Side chains at a nanobody's interface with the phage PhiH1 repressor

An isoleucine in a loop of small and nonpolar residues marked this site on the phage PhiH1 repressor protein, from Haloferacales. Helices and strands supplied the rest of the surface. All structures and binding effects described here came from computer prediction, and none was measured in a laboratory.

Target, possibly a single domain of the protein: MTKSDDAILELLSECGIAIPPRAIAFNIQNVSRPTIDRRLPKLERAGLVSRYDDPQGYTEITDRGRAYLAGEVDADDIEDFEE

Starting nanobody: QVQLVESGGGLVQAGDSLRLSCAASGRTSSIVVMAWFRQAPGKEREFVAAIFWRGGFTYYADSVRGRFTISKDNAKNTVNLRMNSLKSEDTAIYYCAALDASTRGRFLLSGEGYYWGQGTQVTVSS

Folding the sequences together gives this model.
Amino acid sequence: MTKSDDAILELLSECGIAIPPRAIAFNIQNVSRPTIDRRLPKLERAGLVSRYDDPQGYTEITDRGRAYLAGEVDADDIEDFEE
Amino acid sequence: QVQLVESGGGLVQAGDSLRLSCAASGRTSSIVVMAWFRQAPGKEREFVAAIFWRGGFTYYADSVRGRFTISKDNAKNTVNLRMNSLKSEDTAIYYCAALDASTRGRFLLSGEGYYWGQGTQVTVSS
Repeated sequence: MTKSDDAILELLSECGIAIPPRAIAFNIQNVSRPTIDRRLPKLERAGLVSRYDDPQGYTEITDRGRAYLAGEVDADDIEDFEE
Repeated sequence: QVQLVESGGGLVQAGDSLRLSCAASGRTSSIVVMAWFRQAPGKEREFVAAIFWRGGFTYYADSVRGRFTISKDNAKNTVNLRMNSLKSEDTAIYYCAALDASTRGRFLLSGEGYYWGQGTQVTVSS
């Protein structure tokens, strides 16, 4: 988990709906679009976000992602999915 | 169960500014997004701008970015669209829209699942 991951999850938690990567990048000043593109697949593998194929690229936070932000998910369990 | 009433439309000249307002009433507590869409004659409805009720995050269509500003007043359950540097291409019916995260249509730009106002006409003469 990185600082960018936390920023992405916090934004998606406040949105409450699926948004495209452009909207994620637009609202996080310190995270580049290439970084978002690299991190979203990893967050999905960890079960923290859901990514859609139609409409393509739309992303929303999952219940597990919200639990992570609330400190209810052990970070060690999450890091097993970062590769 | 959400009612939306737009106001502020009218006839203006290219280069002018205009402010639209939208008042939301009814079951507003679960609204997550307020947005503006527009429809020009003979064209499909298109997204203009959105604001998220929590956090105040925004998003704009490329055609209006830098010219239009969406804002909200939480106390009045209203959203405003300030439109600067208007062009004839901005002529359209402007619709206020609201998205409730507990219902269908959970995608920001799709238009599906939004509650819709009746629309307000904006006409920009050149």

Residues are numbered sequentially along each chain, without an antibody numbering scheme. At the outset, the binder's CDR2 lay against the target's helices and the loop containing I17, while CDR3 reached from that loop to the strands. Every swap was made in the binder, on the best design so far.

1. G55H left predicted binding about the same. In CDR2, glycine had only grazed target E14, whereas histidine rested against it, and binder Y59 picked up target P20. The added contact brought no clear benefit, and the starting design was kept.

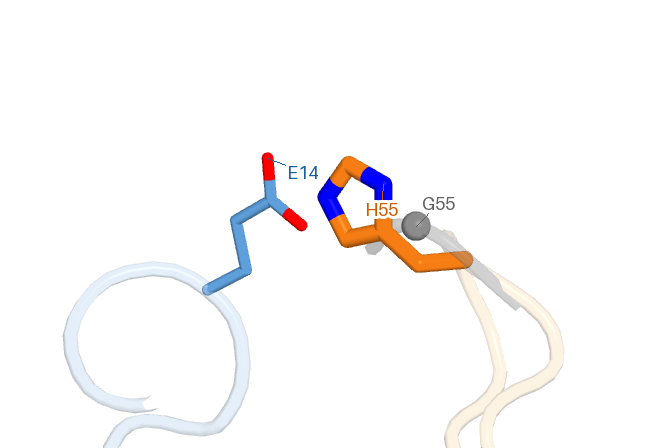
G55H beside target E14, with the old side chain in gray, the new one in orange and target residues in blue. Each close-up shows one of several predicted models, with close polar atoms joined by dashes; some don't hold up in repeat predictions, and the text doesn't count them.

2. The R106W mutant was predicted to bind more weakly than the start and was dropped. R106, in CDR3, had formed a backbone-to-backbone hydrogen bond with target A18, and the mutant had no reliable pose. Tryptophan can make the same backbone bond, so that contact alone did not explain the loss.

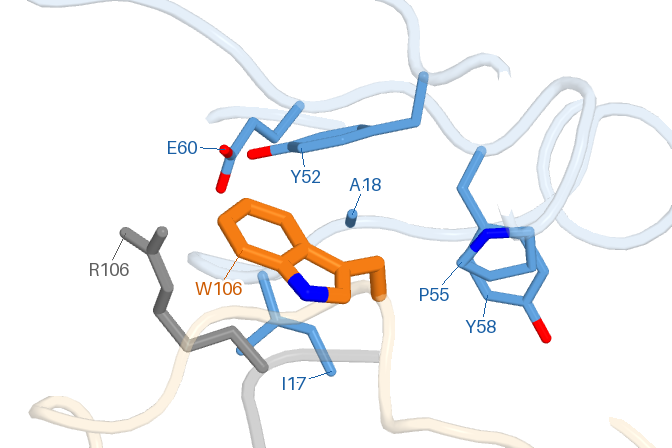
R106W laid onto the earlier pose, near target I17, A18, Y52, P55 and Y58.

3. F57L made no real difference to predicted binding. The CDR2 phenylalanine had lain against target L11, E14 and N27; leucine kept L11 and N27 but gave up E14. A smaller hydrophobic side chain apparently sufficed on this helical surface, though the swap was not adopted.

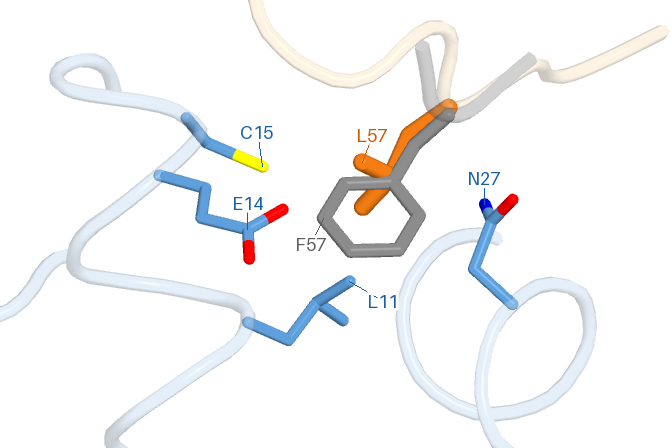
F57L among target L11, E14, C15 and N27.

4. Together, S30G/V32L/L99I were predicted to boost binding. In CDR1, position 30 had no lasting target contact before or after, while L32 added a light touch on target G16 to those valine had made on C15 and I17. In CDR3, I99 met target I17 as leucine had. A subtly better fit around that nonpolar loop was plausible, but no single swap could be credited. This became the best design so far.

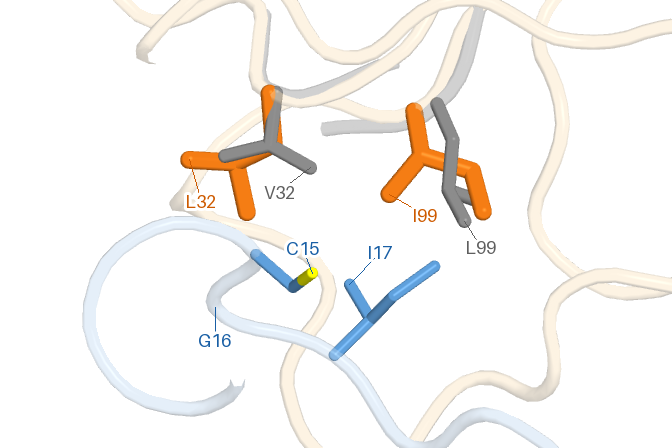
V32L and L99I beside target C15, G16 and I17.

5. For R54L/G105K/L108I, the predicted effect was strongly negative, and the mutant was discarded with no dependable pose. Leucine could not replace the salt bridge from binder R54 to target E14. Binder L108 had nestled against target I17 and I19 while bonding to the backbone of A18, an arrangement that isoleucine's branching near the main chain might disturb. G105 had made no steady contact.

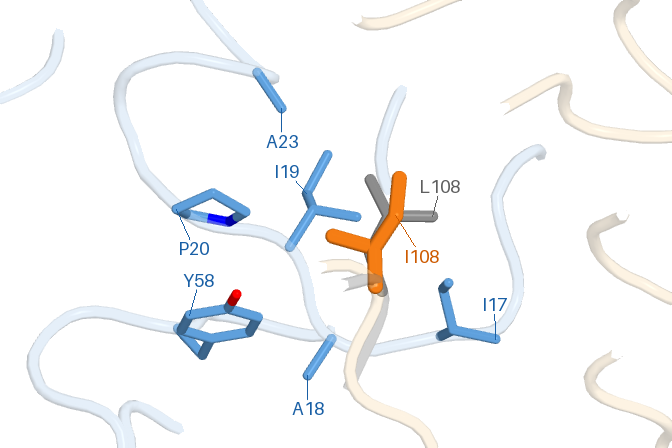
L108I near target I17, A18, I19, P20 and Y58.

6. R54Y/L108I/L109N was predicted to bind far more weakly and was also set aside. It again removed the salt bridge to target E14 and reshaped position 108, and it put a polar amide where binder L109 had leaned on target Y58. With no trustworthy pose, these possible causes could not be separated.

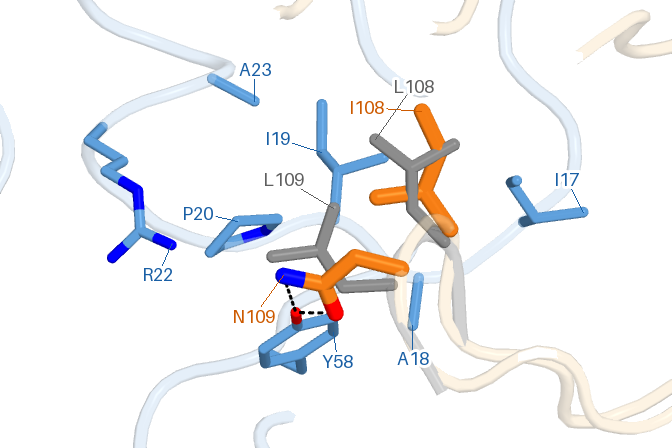
L108I and L109N near target I17, I19, P20 and Y58.

7. L32V/F57Y/F107K was predicted to diminish binding sharply and was not kept. Its placement on the target was uncertain. L32V restored the starting residue, and F57Y added a hydroxyl to the ring beside target L11, E14 and N27. The biggest chemical change was in CDR3, where a charged lysine replaced the ring that had covered target A18, Y52, P55 and Y58.

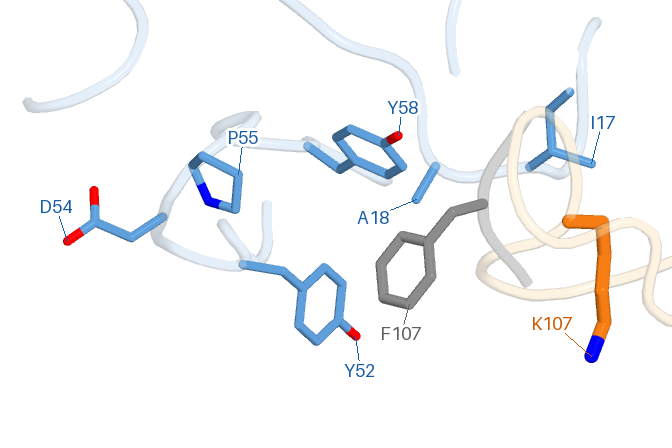
F107K near target A18, Y52, P55 and Y58.

8. With F57Y alone, the binder was predicted to bind more tightly. Tyrosine met the same target residues as phenylalanine: L11, E14 and N27. Its hydroxyl may have suited these partly polar surroundings, although no new hydrogen bond appeared. The swap was carried forward, and it made F107K the likelier source of the previous mutant's loss.

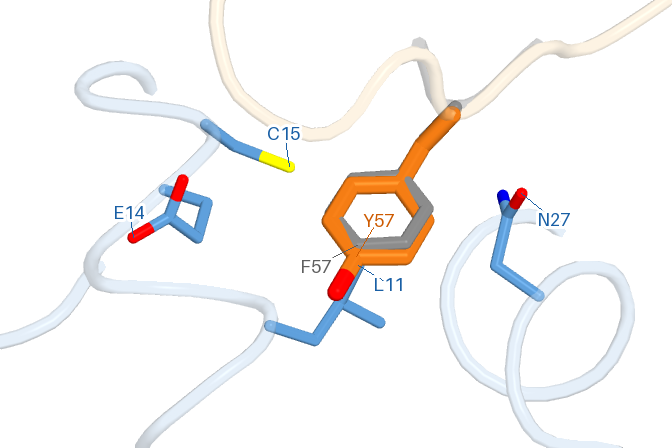
F57Y among target L11, E14, C15 and N27.

9. Y59D had a large negative predicted effect, leaving no credible pose, and was rejected. The CDR2 tyrosine had hydrogen-bonded to target R22 and lain across R22, A23 and F26. Aspartate might seem a natural partner for arginine, but it probably lacked the reach and broad surface needed to cover this helix.

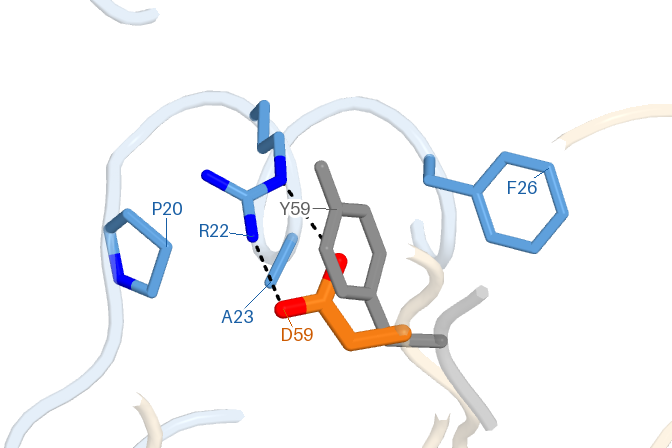
Y59D beside target P20, R22, A23 and F26.

10. G55I/Y59R/F107Y was predicted to bind much more weakly and went no further. Arginine replaced the ring at binder position 59 with a positive charge near target R22, a plausible repulsion. The other swaps added bulk by target E14 and a hydroxyl by the patch around P55. No pose was reliable enough to show which mattered.

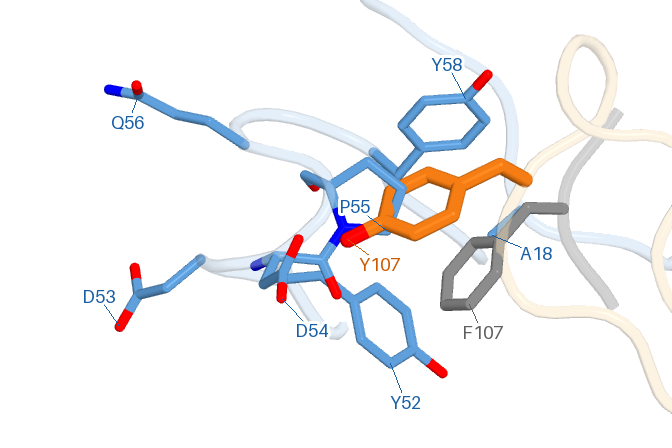
F107Y laid onto the earlier pose, near target A18, Y52, P55 and Y58.

11. The predicted effect of G55D/Y57K/L109P was severely negative, so the best design so far stood. Aspartate brought a like charge toward target E14, and lysine removed the ring from target L11. Binder L109 had touched target P20 and Y58 and made a backbone hydrogen bond to Y58; proline lacks an amide hydrogen and constrains the chain. Any of these could explain the absence of a settled pose.

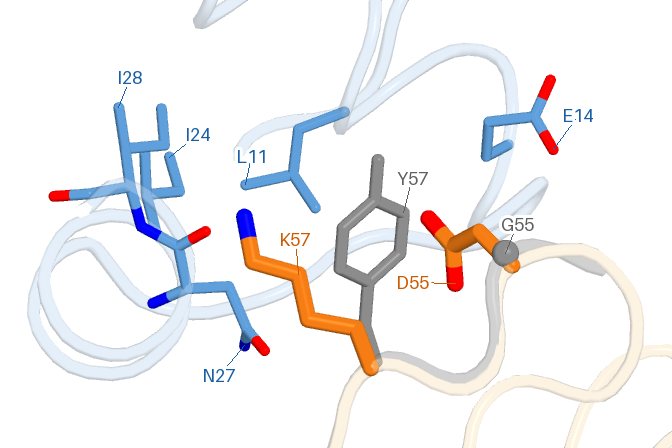
Y57K and G55D laid onto the earlier pose, near target L11, E14 and N27.

12. T58L/Y59N/F107I was predicted to diminish binding greatly and was not retained. Binder T58 had bonded to target N27 through its backbone, which leucine could in principle still do. Losing the rings that covered target F26 on one side and target Y52 and Y58 on the other seemed more damaging, but the model gave no firm pose to confirm this.

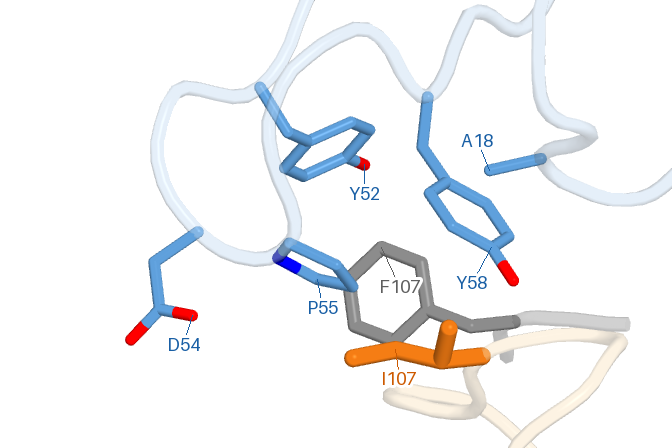
F107I laid onto the earlier pose, near target A18, Y52, P55 and Y58.

13. L108G alone was predicted to weaken binding drastically and was discarded. Leucine's contacts with target I17 and I19 and its backbone bond to A18 gave way to a faint touch on target Y58. The loop also shifted: binder R106 lost its backbone bond to A18, while F107 gained one and exchanged its side contacts with target A18 and Y52 for I19. The leucine side chain therefore seemed to hold CDR3 in register.

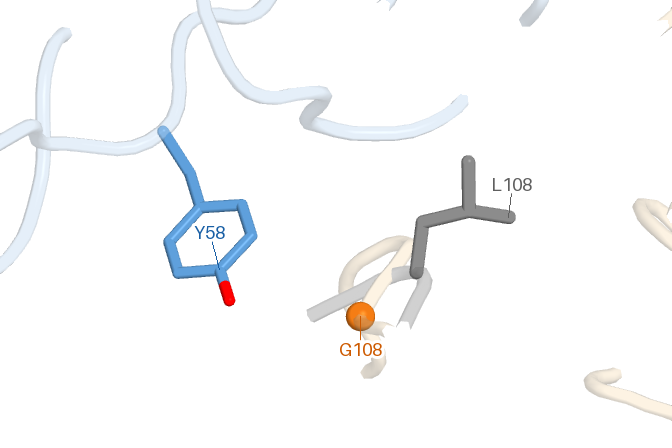
L108G near target Y58, with the old binder laid onto the new pose.

14. T58N/L108V/L109R was predicted to bind far more weakly and was passed over, with no convincing pose. Valine offered less reach toward target I17 and I19, and arginine put a charge where leucine had met target P20 and Y58. Both seemed poor matches for those surfaces, although the swap beside target N27 could also have contributed.

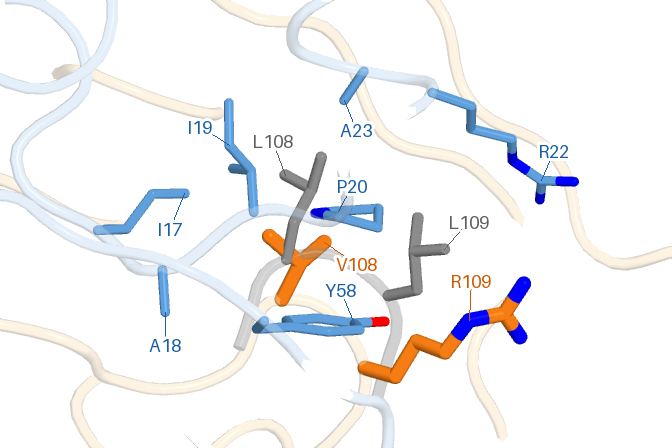
L108V and L109R near target I17, I19, P20, R22 and Y58.

15. For T103S/G105K/S110V, the predicted effect was positive, and the mutant became the best design so far. None of these CDR3 positions had held a steady contact. Afterward, V110 rested on target P55, while S103 and K105 still had no regular partner. Valine against proline's nonpolar ring offered a reasonable explanation, though it was not tested alone. The tolerance of K105 also pointed to R54L or L108I as the trouble in mutant 5.

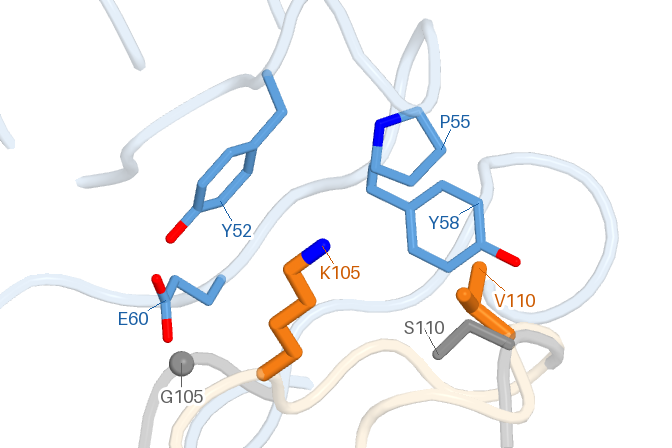
S110V and G105K near target Y52, P55, Y58 and E60.

16. F52I/G55R/F107L was predicted to diminish binding and was not adopted. At binder position 52, isoleucine kept target C15 but lost I17 and I19, and L107 lost target A18. Binder G55 had by now formed a backbone hydrogen bond to target E14, whereas R55 merely lay against it. Binder Y57 also traded E14 for C15, and I99 left I17. Thinner coverage of the target loop was a likely cause.

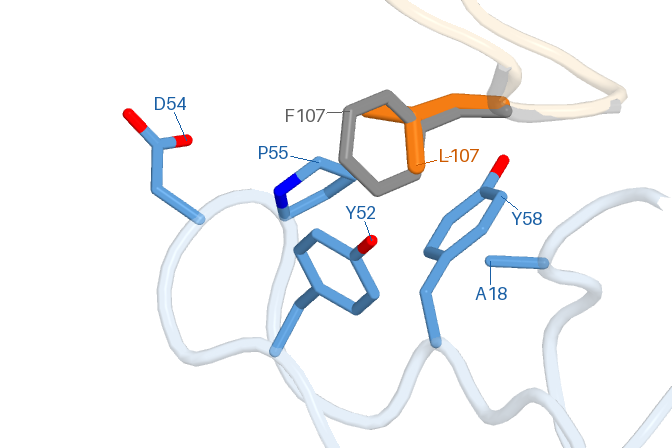
F107L near target A18, Y52, P55 and Y58.

17. F52D was predicted to bind very much more weakly and was dropped. The CDR2 ring had covered target C15, I17 and I19, and without it no reliable pose emerged. A short, charged side chain would probably lose that nonpolar contact and be costly to bury.

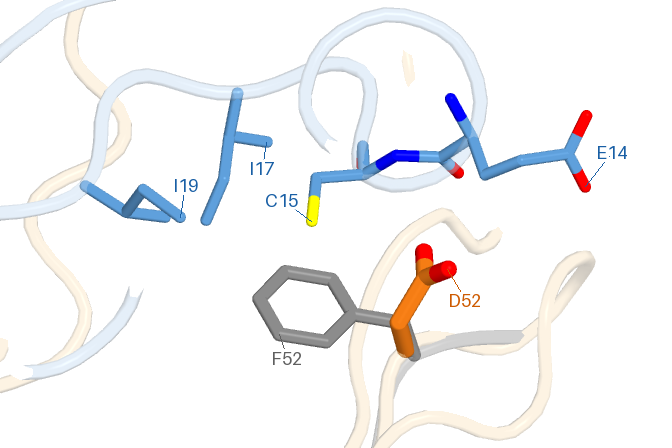
F52D laid onto the earlier pose, near target E14, C15, I17 and I19.

18. G55V/Y57S/L109I had a strongly negative predicted effect and was not kept. V55 touched target E14 but lacked glycine's backbone bond, and S57 retained only target N27. I109 preserved the backbone bond to target Y58 while losing leucine's close fit against P20 and Y58. These losses probably added up, though their shares were unknown.

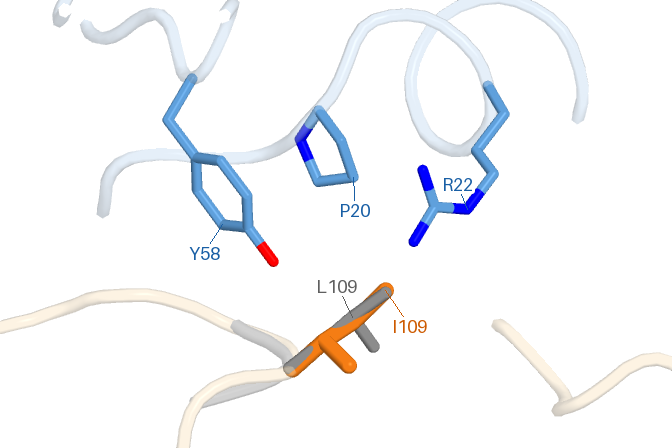
L109I near target P20, R22 and Y58.

The best design overall was mutant 15, carrying S30G/V32L/F57Y/L99I/T103S/G105K/S110V. It had a confidently modelled interface and was predicted to bind far more tightly than the start.

Final nanobody: QVQLVESGGGLVQAGDSLRLSCAASGRTSGILVMAWFRQAPGKEREFVAAIFWRGGYTYYADSVRGRFTISKDNAKNTVNLRMNSLKSEDTAIYYCAAIDASSRKRFLLVGEGYYWGQGTQVTVSS

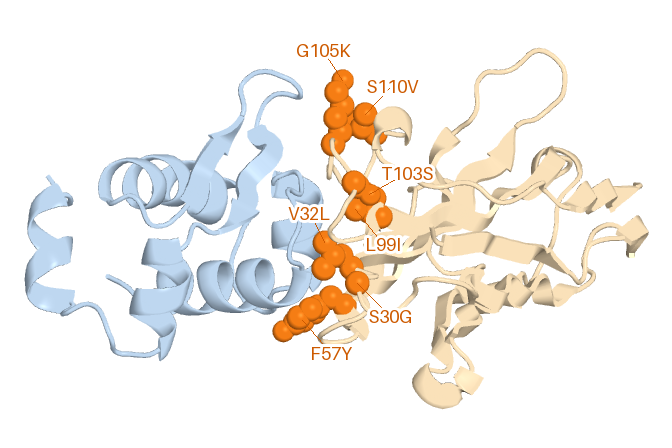
The final complex, with the target in pale blue, the binder in pale orange and side chains that differ from the start as orange spheres.

The predictions favored hydrophobic coverage of the target loop around I17 and I19, chiefly by binder F52 and L108, with L32 and I99 alongside. Binder R106 and L108 secured that loop through backbone bonds to target A18. On the helices, the favored residues were tyrosines: binder Y57 against target L11, E14 and N27, and binder Y59 across target R22, A23 and F26.

With less certainty, because their swaps came in groups, the predictions also favored binder F107, L109 and V110 over the patch formed by target P20, Y52, P55 and Y58. The same caution applied to binder R54 and G55, which gave target E14 a salt bridge and a backbone bond. The clearest things to avoid were aspartate in place of the rings at binder positions 52 and 59, removal of the L108 side chain, and tryptophan at 106.